# Side-chain changes in a minibinder against a DUF302 protein

The target is a DUF302 domain-containing protein from Gammaproteobacteria, possibly a single domain of it.

Target sequence: MRQILLVLILLVSSAAPAGEPYPSAESLDAATKRYIVSSEKPYDDVLEDLEFSISQHNYRITGRNQIGNAIAQSENIDFQKSTIVHFCNLQAAKEIYDINPDFLLHMPCRMTLREVQGSVIIEARLVPENDPALKQISLRINAMMRSIADYAAE

Starting 65-residue minibinder: KPSREEKREIYRERALAYYKENDPDGTQQAEFLELFDKDDFFFSPDDSPETQALEKLIDLAFSPQ

A model of the two together, with the target as the first chain:
Amino acid sequence: MRQILLVLILLVSSAAPAGEPYPSAESLDAATKRYIVSSEKPYDDVLEDLEFSISQHNYRITGRNQIGNAIAQSENIDFQKSTIVHFCNLQAAKEIYDINPDFLLHMPCRMTLREVQGSVIIEARLVPENDPALKQISLRINAMMRSIADYAAE
Amino acid sequence: KPSREEKREIYRERALAYYKENDPDGTQQAEFLELFDKDDFFFSPDDSPETQALEKLIDLAFSPQ
Repeated sequence: MRQILLVLILLVSSAAPAGEPYPSAESLDAATKRYIVSSEKPYDDVLEDLEFSISQHNYRITGRNQIGNAIAQSENIDFQKSTIVHFCNLQAAKEIYDINPDFLLHMPCRMTLREVQGSVIIEARLVPENDPALKQISLRINAMMRSIADYAAE
Repeated sequence: KPSREEKREIYRERALAYYKENDPDGTQQAEFLELFDKDDFFFSPDDSPETQALEKLIDLAFSPQ
């Protein structure tokens, strides 16, 4: 009547799996709706270049959320750095609104930056390219998003 | 790729060009120069009132007209 208890104890000893494989920097397709690159530069240097490149494209940074620092402070722990950056160009936003206001779900432009074991991941959420009325604008935005991410990573 | 000092000068030139056209009493330009010409680059992630004020003045200068 005690043999069931020994089996349960053996099932409790699990180690968390190792971290997930780092995504390919070259992986981009419409199914993922994102663009991912990595950098070996220090986190603060990547962030500086990210913000510089946004500004050089004449987009206004409208929000900076330092989520990693906020978690570290809230929990009183060391935590990996991460930042969410929102940015917008109101002329581009109005052009989109005039064509299809349902596209608001995909605005403003958003990128994230996070530390991963001595590297920095830059990730851009791409806009859909499958609306014929917005296709040229969507292609232009996504090309800009990739250019900003690549600059930050270089 | 520009150095940190070169990026800093590009921001300075761009902001001054903006405020020459968009700050008729010079108040925002004077605040910008006071904050920007201190020793530190302002795109560091901190919550200081001075860093936030400078970020706002830079970000405004990159608004499309």

The site centers on a target helix bearing acidic Glu48, Asp49 and Glu51 and aromatic Phe52. Nearby are a loop containing Asn58 and strands carrying basic Arg60 and Arg64.

All structures and effects on binding are computational predictions, not measurements. Changes refer to the binder, and each trial is compared with the parent sequence, the best design up to that point.

## Trial 1

If we introduce Phe42Leu/Phe43Ser, we see much tighter predicted binding. In this binder loop, Phe42 has no stable contact, whereas Leu42 packs against target Glu48. Ser43 gives up the packing of Phe43 on target Glu51. Elsewhere, binder Asp59 gains contact with target Ile61, and binder Ser63 forms a backbone hydrogen bond to target Asn58. The smaller side chains may let the binder seat better. Both are carried forward.

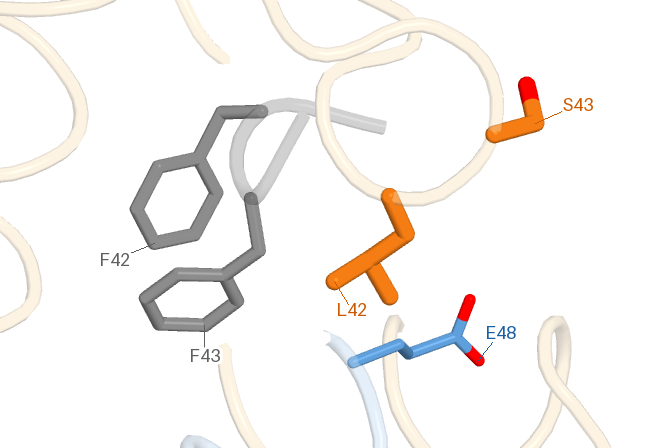
Phe42Leu/Phe43Ser near target Glu48, with old side chains gray, new ones orange and target residues blue. Each close-up shows one of several predicted models, with close polar atoms joined by dashes; the description keeps to bonds found in a majority of the models.

## Trial 2

Lys7Trp/Pro64Ser is evaluated, and the variant is predicted to bind far more loosely than the parent sequence. No reliable pose emerges. Lys7, in the binder's first helix, lies against target Phe52 and forms salt bridges with target Glu48 and Asp49, which tryptophan cannot supply. Binder Pro64 only grazes the target, so the lost charge is the likelier cause.

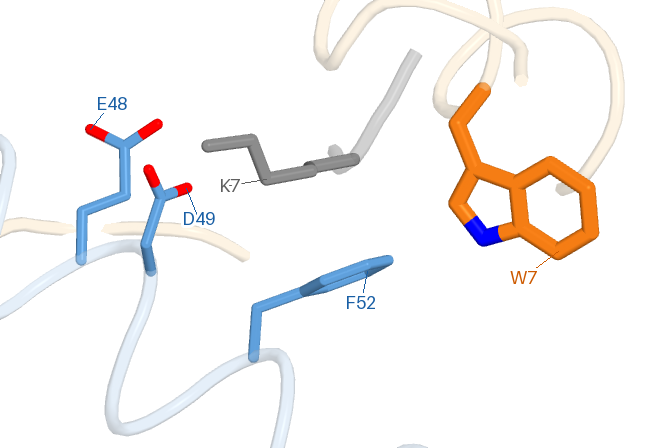
Lys7Trp overlaid on the parent pose, with target Glu48, Asp49 and Phe52.

## Trial 3

With Ser44Tyr/Glu55Arg in place, the target is predicted to be engaged better. Binder loop residue Ser44 has no lasting contact, but Tyr44 packs on target Leu47 and Glu48 and hydrogen-bonds to Glu51. In the binder's third helix, Arg55 still touches target Arg64, forfeiting the salt bridge but removing an acid from beside target Glu51. These gains plausibly outweigh the losses, which include a few contacts elsewhere. Both changes are kept.

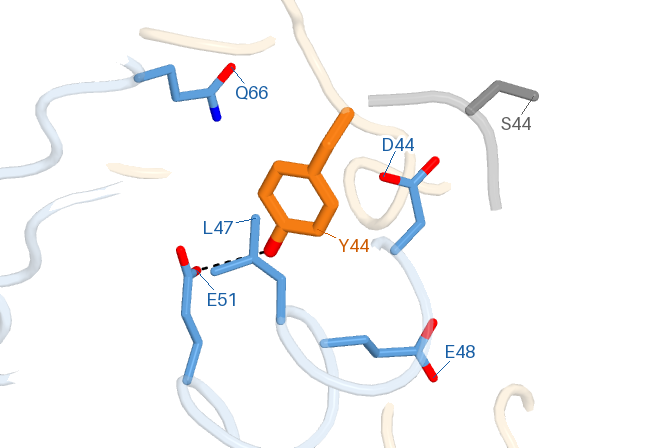
Ser44Tyr with target Asp44, Leu47, Glu48 and Glu51.

## Trial 4

Introducing Arg4Met/Arg14Val/Tyr44Gln gives much looser predicted binding. The complex cannot be modelled with confidence. The changes remove the Arg4 salt bridge to target Glu48, the Arg14 hydrogen bond to target Asn58, and the ring that packs on target Leu47. Any of these could contribute.

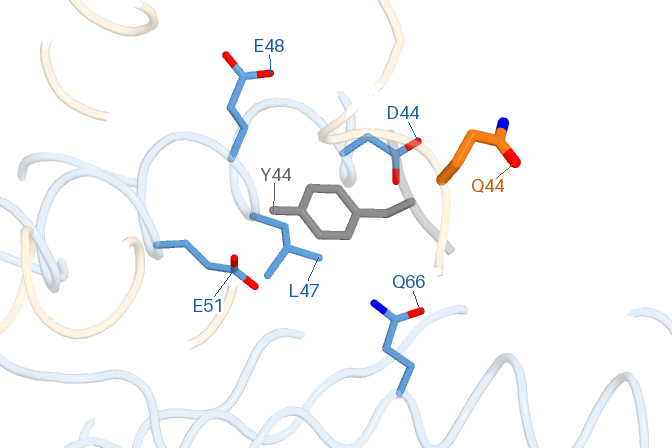
Tyr44Gln overlaid on the parent pose, near target Leu47, Glu48 and Glu51.

## Trial 5

The changes under evaluation are Tyr11Glu/Leu60Phe, and the result is a far looser predicted binder. Its placement is uncertain. In the parent, binder Tyr11 rests on target Phe52 and hydrogen-bonds to its backbone. Glutamate replaces that ring with a negative charge facing an already acidic helix. Binder Leu60 makes a backbone hydrogen bond to target Arg60, and the effect of enlarging it is unresolved.

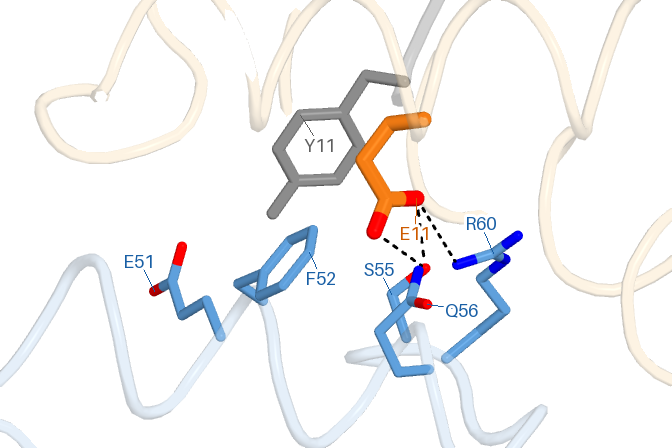
Tyr11Glu with target Glu51, Phe52 and Ser55.

## Trial 6

With Ser3Thr/Ser63Asn, the target is engaged about as well as by the parent sequence, according to the prediction. Neither residue at binder position 3 makes a consistent contact. Asn63 preserves the hydrogen bonds of Ser63 to target Asn58, Arg60 and Leu90 and adds packing on Asn58. All these bonds involve backbone atoms, which may explain the tolerance. The parent sequence is retained.

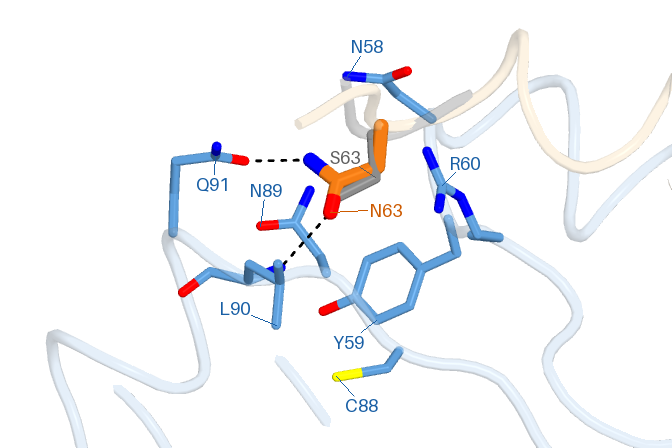
Ser63Asn with target Asn58, Tyr59, Arg60, Asn89 and Leu90.

## Trial 7

If we introduce Arg14Asn/Pro45Leu, predicted binding becomes much looser. No dependable pose is found. Asparagine is polar but may be too short to reach target Asn58 as Arg14 does. Binder Pro45 packs on target Asn69, and leucine could also relax the loop that presents binder Tyr44.

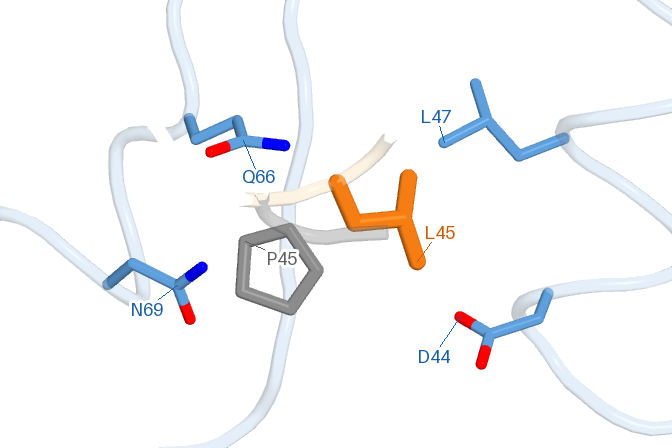
Pro45Leu with target Leu47, Gln66 and Asn69.

## Trial 8

Tyr11Ser/Ser63Glu is evaluated, and the variant is expected to bind far more loosely than its parent. The model cannot place it reliably. Serine lacks the surface with which binder Tyr11 covers target Phe52. Glu63 brings length and charge where the binder lies close to target Tyr59 and Asn89. Either could be disruptive.

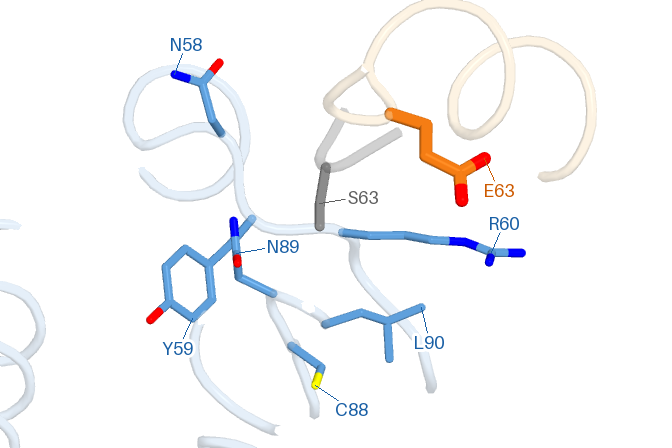
Ser63Glu with target Asn58, Tyr59, Arg60 and Asn89.

## Trial 9

With Lys1Ser/Ile10Arg in place, predicted engagement is worse than for the parent sequence. Binder Lys1 forms a salt bridge with target Asp49 and hydrogen bonds to the backbone of target Tyr151 and Glu154, while Ser1 merely brushes Tyr151. Arg10 packs on target Phe52 as Ile10 does, but binder Pro2 shifts from that ring to Tyr151. Weaker N-terminal anchoring probably explains the decline.

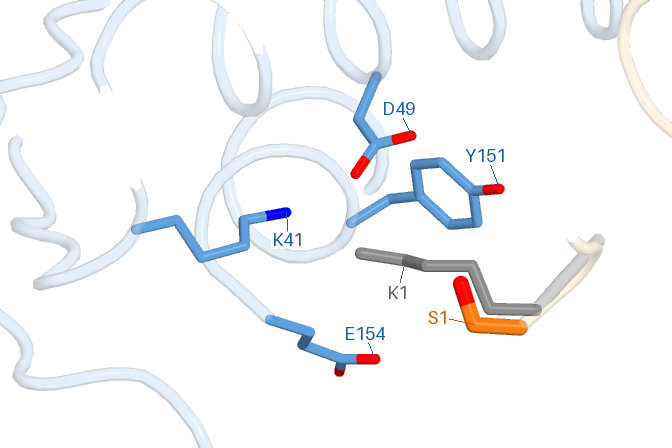
Lys1Ser with target Lys41, Asp49, Tyr151 and Glu154.

## Trial 10

Introducing Tyr11Phe/Asp47Ser leads to much looser predicted binding. The pose is no longer well defined. Phenylalanine keeps the ring but lacks the hydroxyl that can bond to the backbone of target Phe52. Binder Asp47 scarcely reaches target Gln73, which suggests that the hydroxyl matters, although an effect on the binder's loop cannot be excluded.

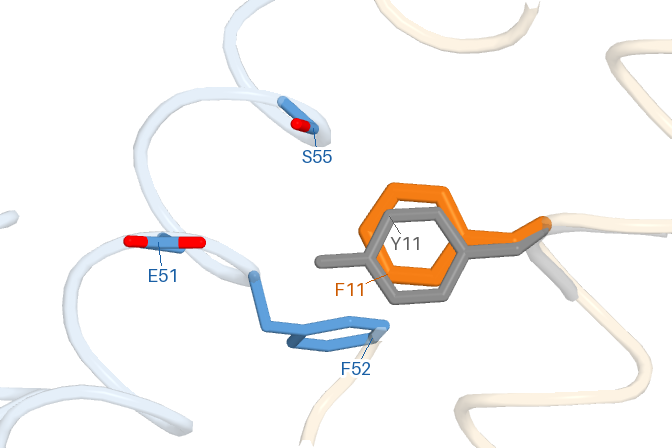
Tyr11Phe with target Glu51, Phe52 and Ser55.

## Trial 11

The pair evaluated is Tyr11Gln/Asp59Val, and it yields a far looser predicted binder. No trustworthy complex results. Glutamine can donate a hydrogen bond but offers no aromatic face to target Phe52. Valine, in the binder's third helix, removes the salt bridge from Asp59 to target Arg64, so separate parts of the interface are disturbed together.

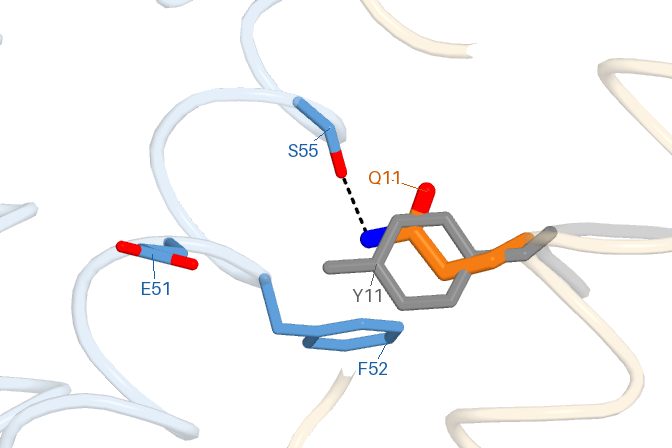
Tyr11Gln with target Glu51, Phe52 and Ser55.

## Trial 12

With Phe41Pro/Phe62Tyr/Ser63Gly, the target is predicted to be engaged better than by the parent sequence. Binder position 41 has no regular contact before or after. Tyr62 keeps the packing on target Ser55 and adds a hydrogen bond to target Gln56, as its hydroxyl allows.

Gly63 retains only the backbone bond to target Asn58, while binder Pro64 now packs on target Asn89 and Gln91, perhaps because glycine lets the tail settle differently. Binder Pro45 loses contact with target Asn69. All three changes are carried forward, though their individual contributions are unknown.

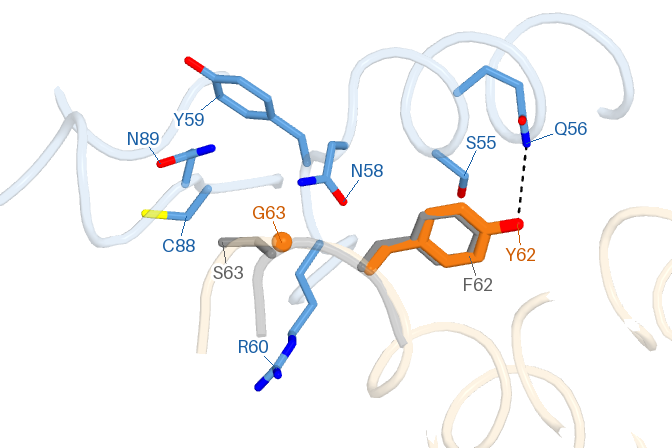
Phe62Tyr/Ser63Gly with target Ser55, Gln56, Asn58, Arg60 and Asn89.

## Trial 13

If we introduce Asp59Ala/Tyr62Val, we see much looser predicted binding. Ala59 makes a backbone hydrogen bond to target Arg60 but loses the salt bridge to Arg64 and the packing on Ile61. Val62 touches target Asn58 and Tyr59 instead of Ser55 and Gln56. Binder Arg14 gains hydrogen bonds to target Ser55, which apparently do not compensate.

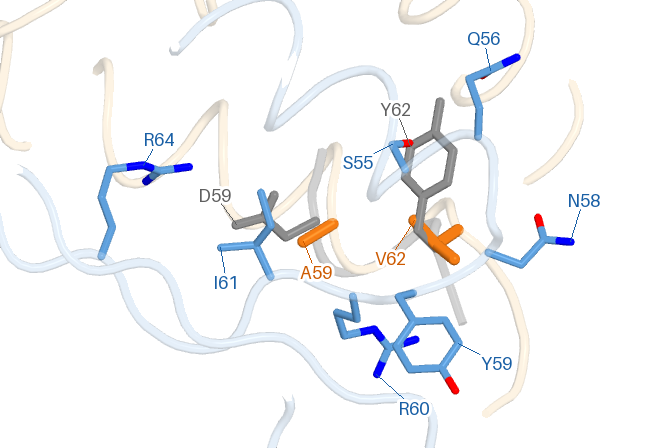
Asp59Ala/Tyr62Val with target Ser55, Gln56, Ile61 and Arg64.

## Trial 14

Arg4Ala/Asp46Glu/Gln65His is evaluated, and the variant is modelled as a far looser binder than its parent. Ala4 loses the salt bridge to target Glu48 and hardly touches it. Binder Leu42 also leaves Glu48, and binder Tyr44 leaves target Asp44. Binder positions 46 and 65 have marginal contacts at most, so losing the arginine is the most plausible cause.

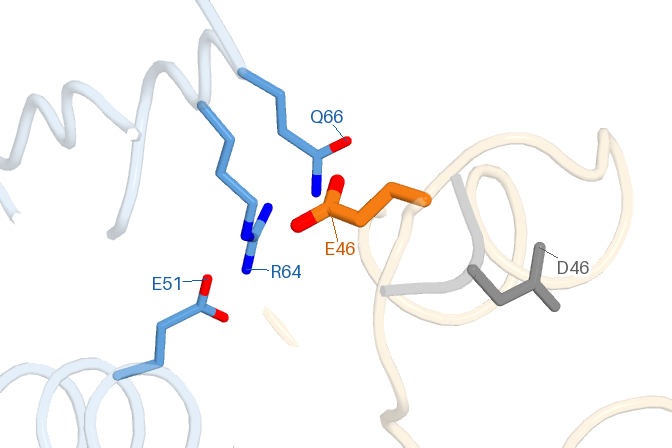
Asp46Glu with target Glu51, Arg64 and Gln66.

## Trial 15

With Lys1His/Lys7Val in place, predicted engagement is far worse. The binder has no credible pose. Both lysines form salt bridges with target Asp49, and Lys7 also pairs with target Glu48. Histidine is shorter and mostly neutral, and valine is nonpolar, so this acidic patch probably loses much of its complementary charge.

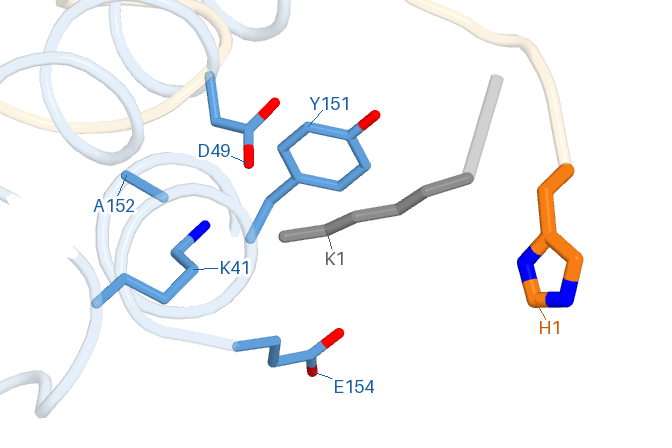
Lys1His overlaid on the parent pose, with target Asp49, Tyr151 and Glu154.

## Trial 16

Introducing Lys7His/Asp59Arg gives much looser predicted binding. The docking position is unresolved. His7 is unlikely to reproduce the salt bridges to target Glu48 and Asp49, and Arg59 puts a positive charge where aspartate pairs with target Arg64.

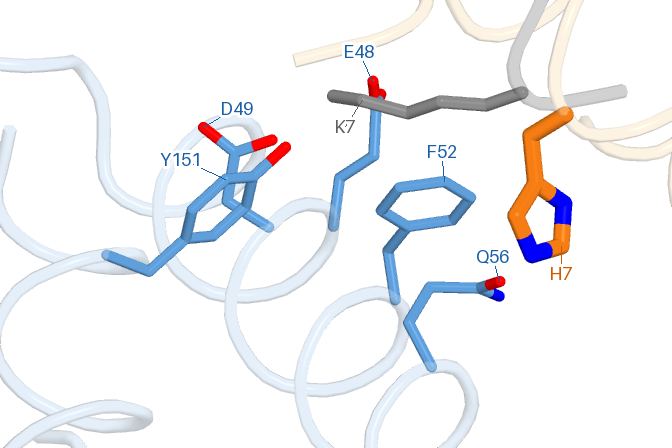
Lys7His overlaid on the parent pose, with target Glu48, Asp49 and Phe52.

## Final design

The best design comes from trial 12 and carries Phe41Pro/Phe42Leu/Phe43Ser/Ser44Tyr/Glu55Arg/Phe62Tyr/Ser63Gly. Its interface is modelled with confidence, and its predicted binding is far better than that of the starting design.

Final sequence: KPSREEKREIYRERALAYYKENDPDGTQQAEFLELFDKDDPLSYPDDSPETQALRKLIDLAYGPQ

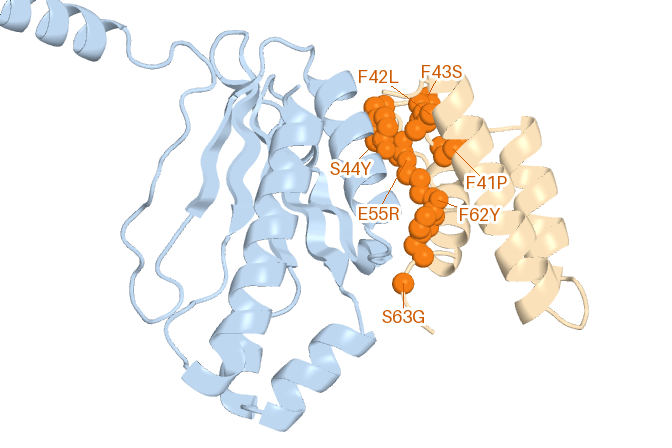
The final complex, with the target pale blue, the binder pale orange and side chains that differ from the start as orange spheres.

## What the target wants from a binder

The predictions favor long, positively charged side chains at binder positions 1, 4 and 7, facing target Glu48 and Asp49. They favor tyrosine at position 11 against target Phe52, arginine at 14 reaching target Asn58, and aspartate at 59 opposite target Arg64.

The predicted gains come with changes in and near the binder's loops: leucine at 42 on target Glu48, tyrosine at 44 spanning target Leu47 and Glu51, and tyrosine at 62 reaching target Gln56. Position 63 accommodates serine, asparagine or glycine.

The predictions argue against neutralizing the basic N-terminal residues, replacing Tyr11 even with phenylalanine, shortening Arg14, or removing the charge of Asp59. Because every trial combines changes, these preferences remain inferences for any single position.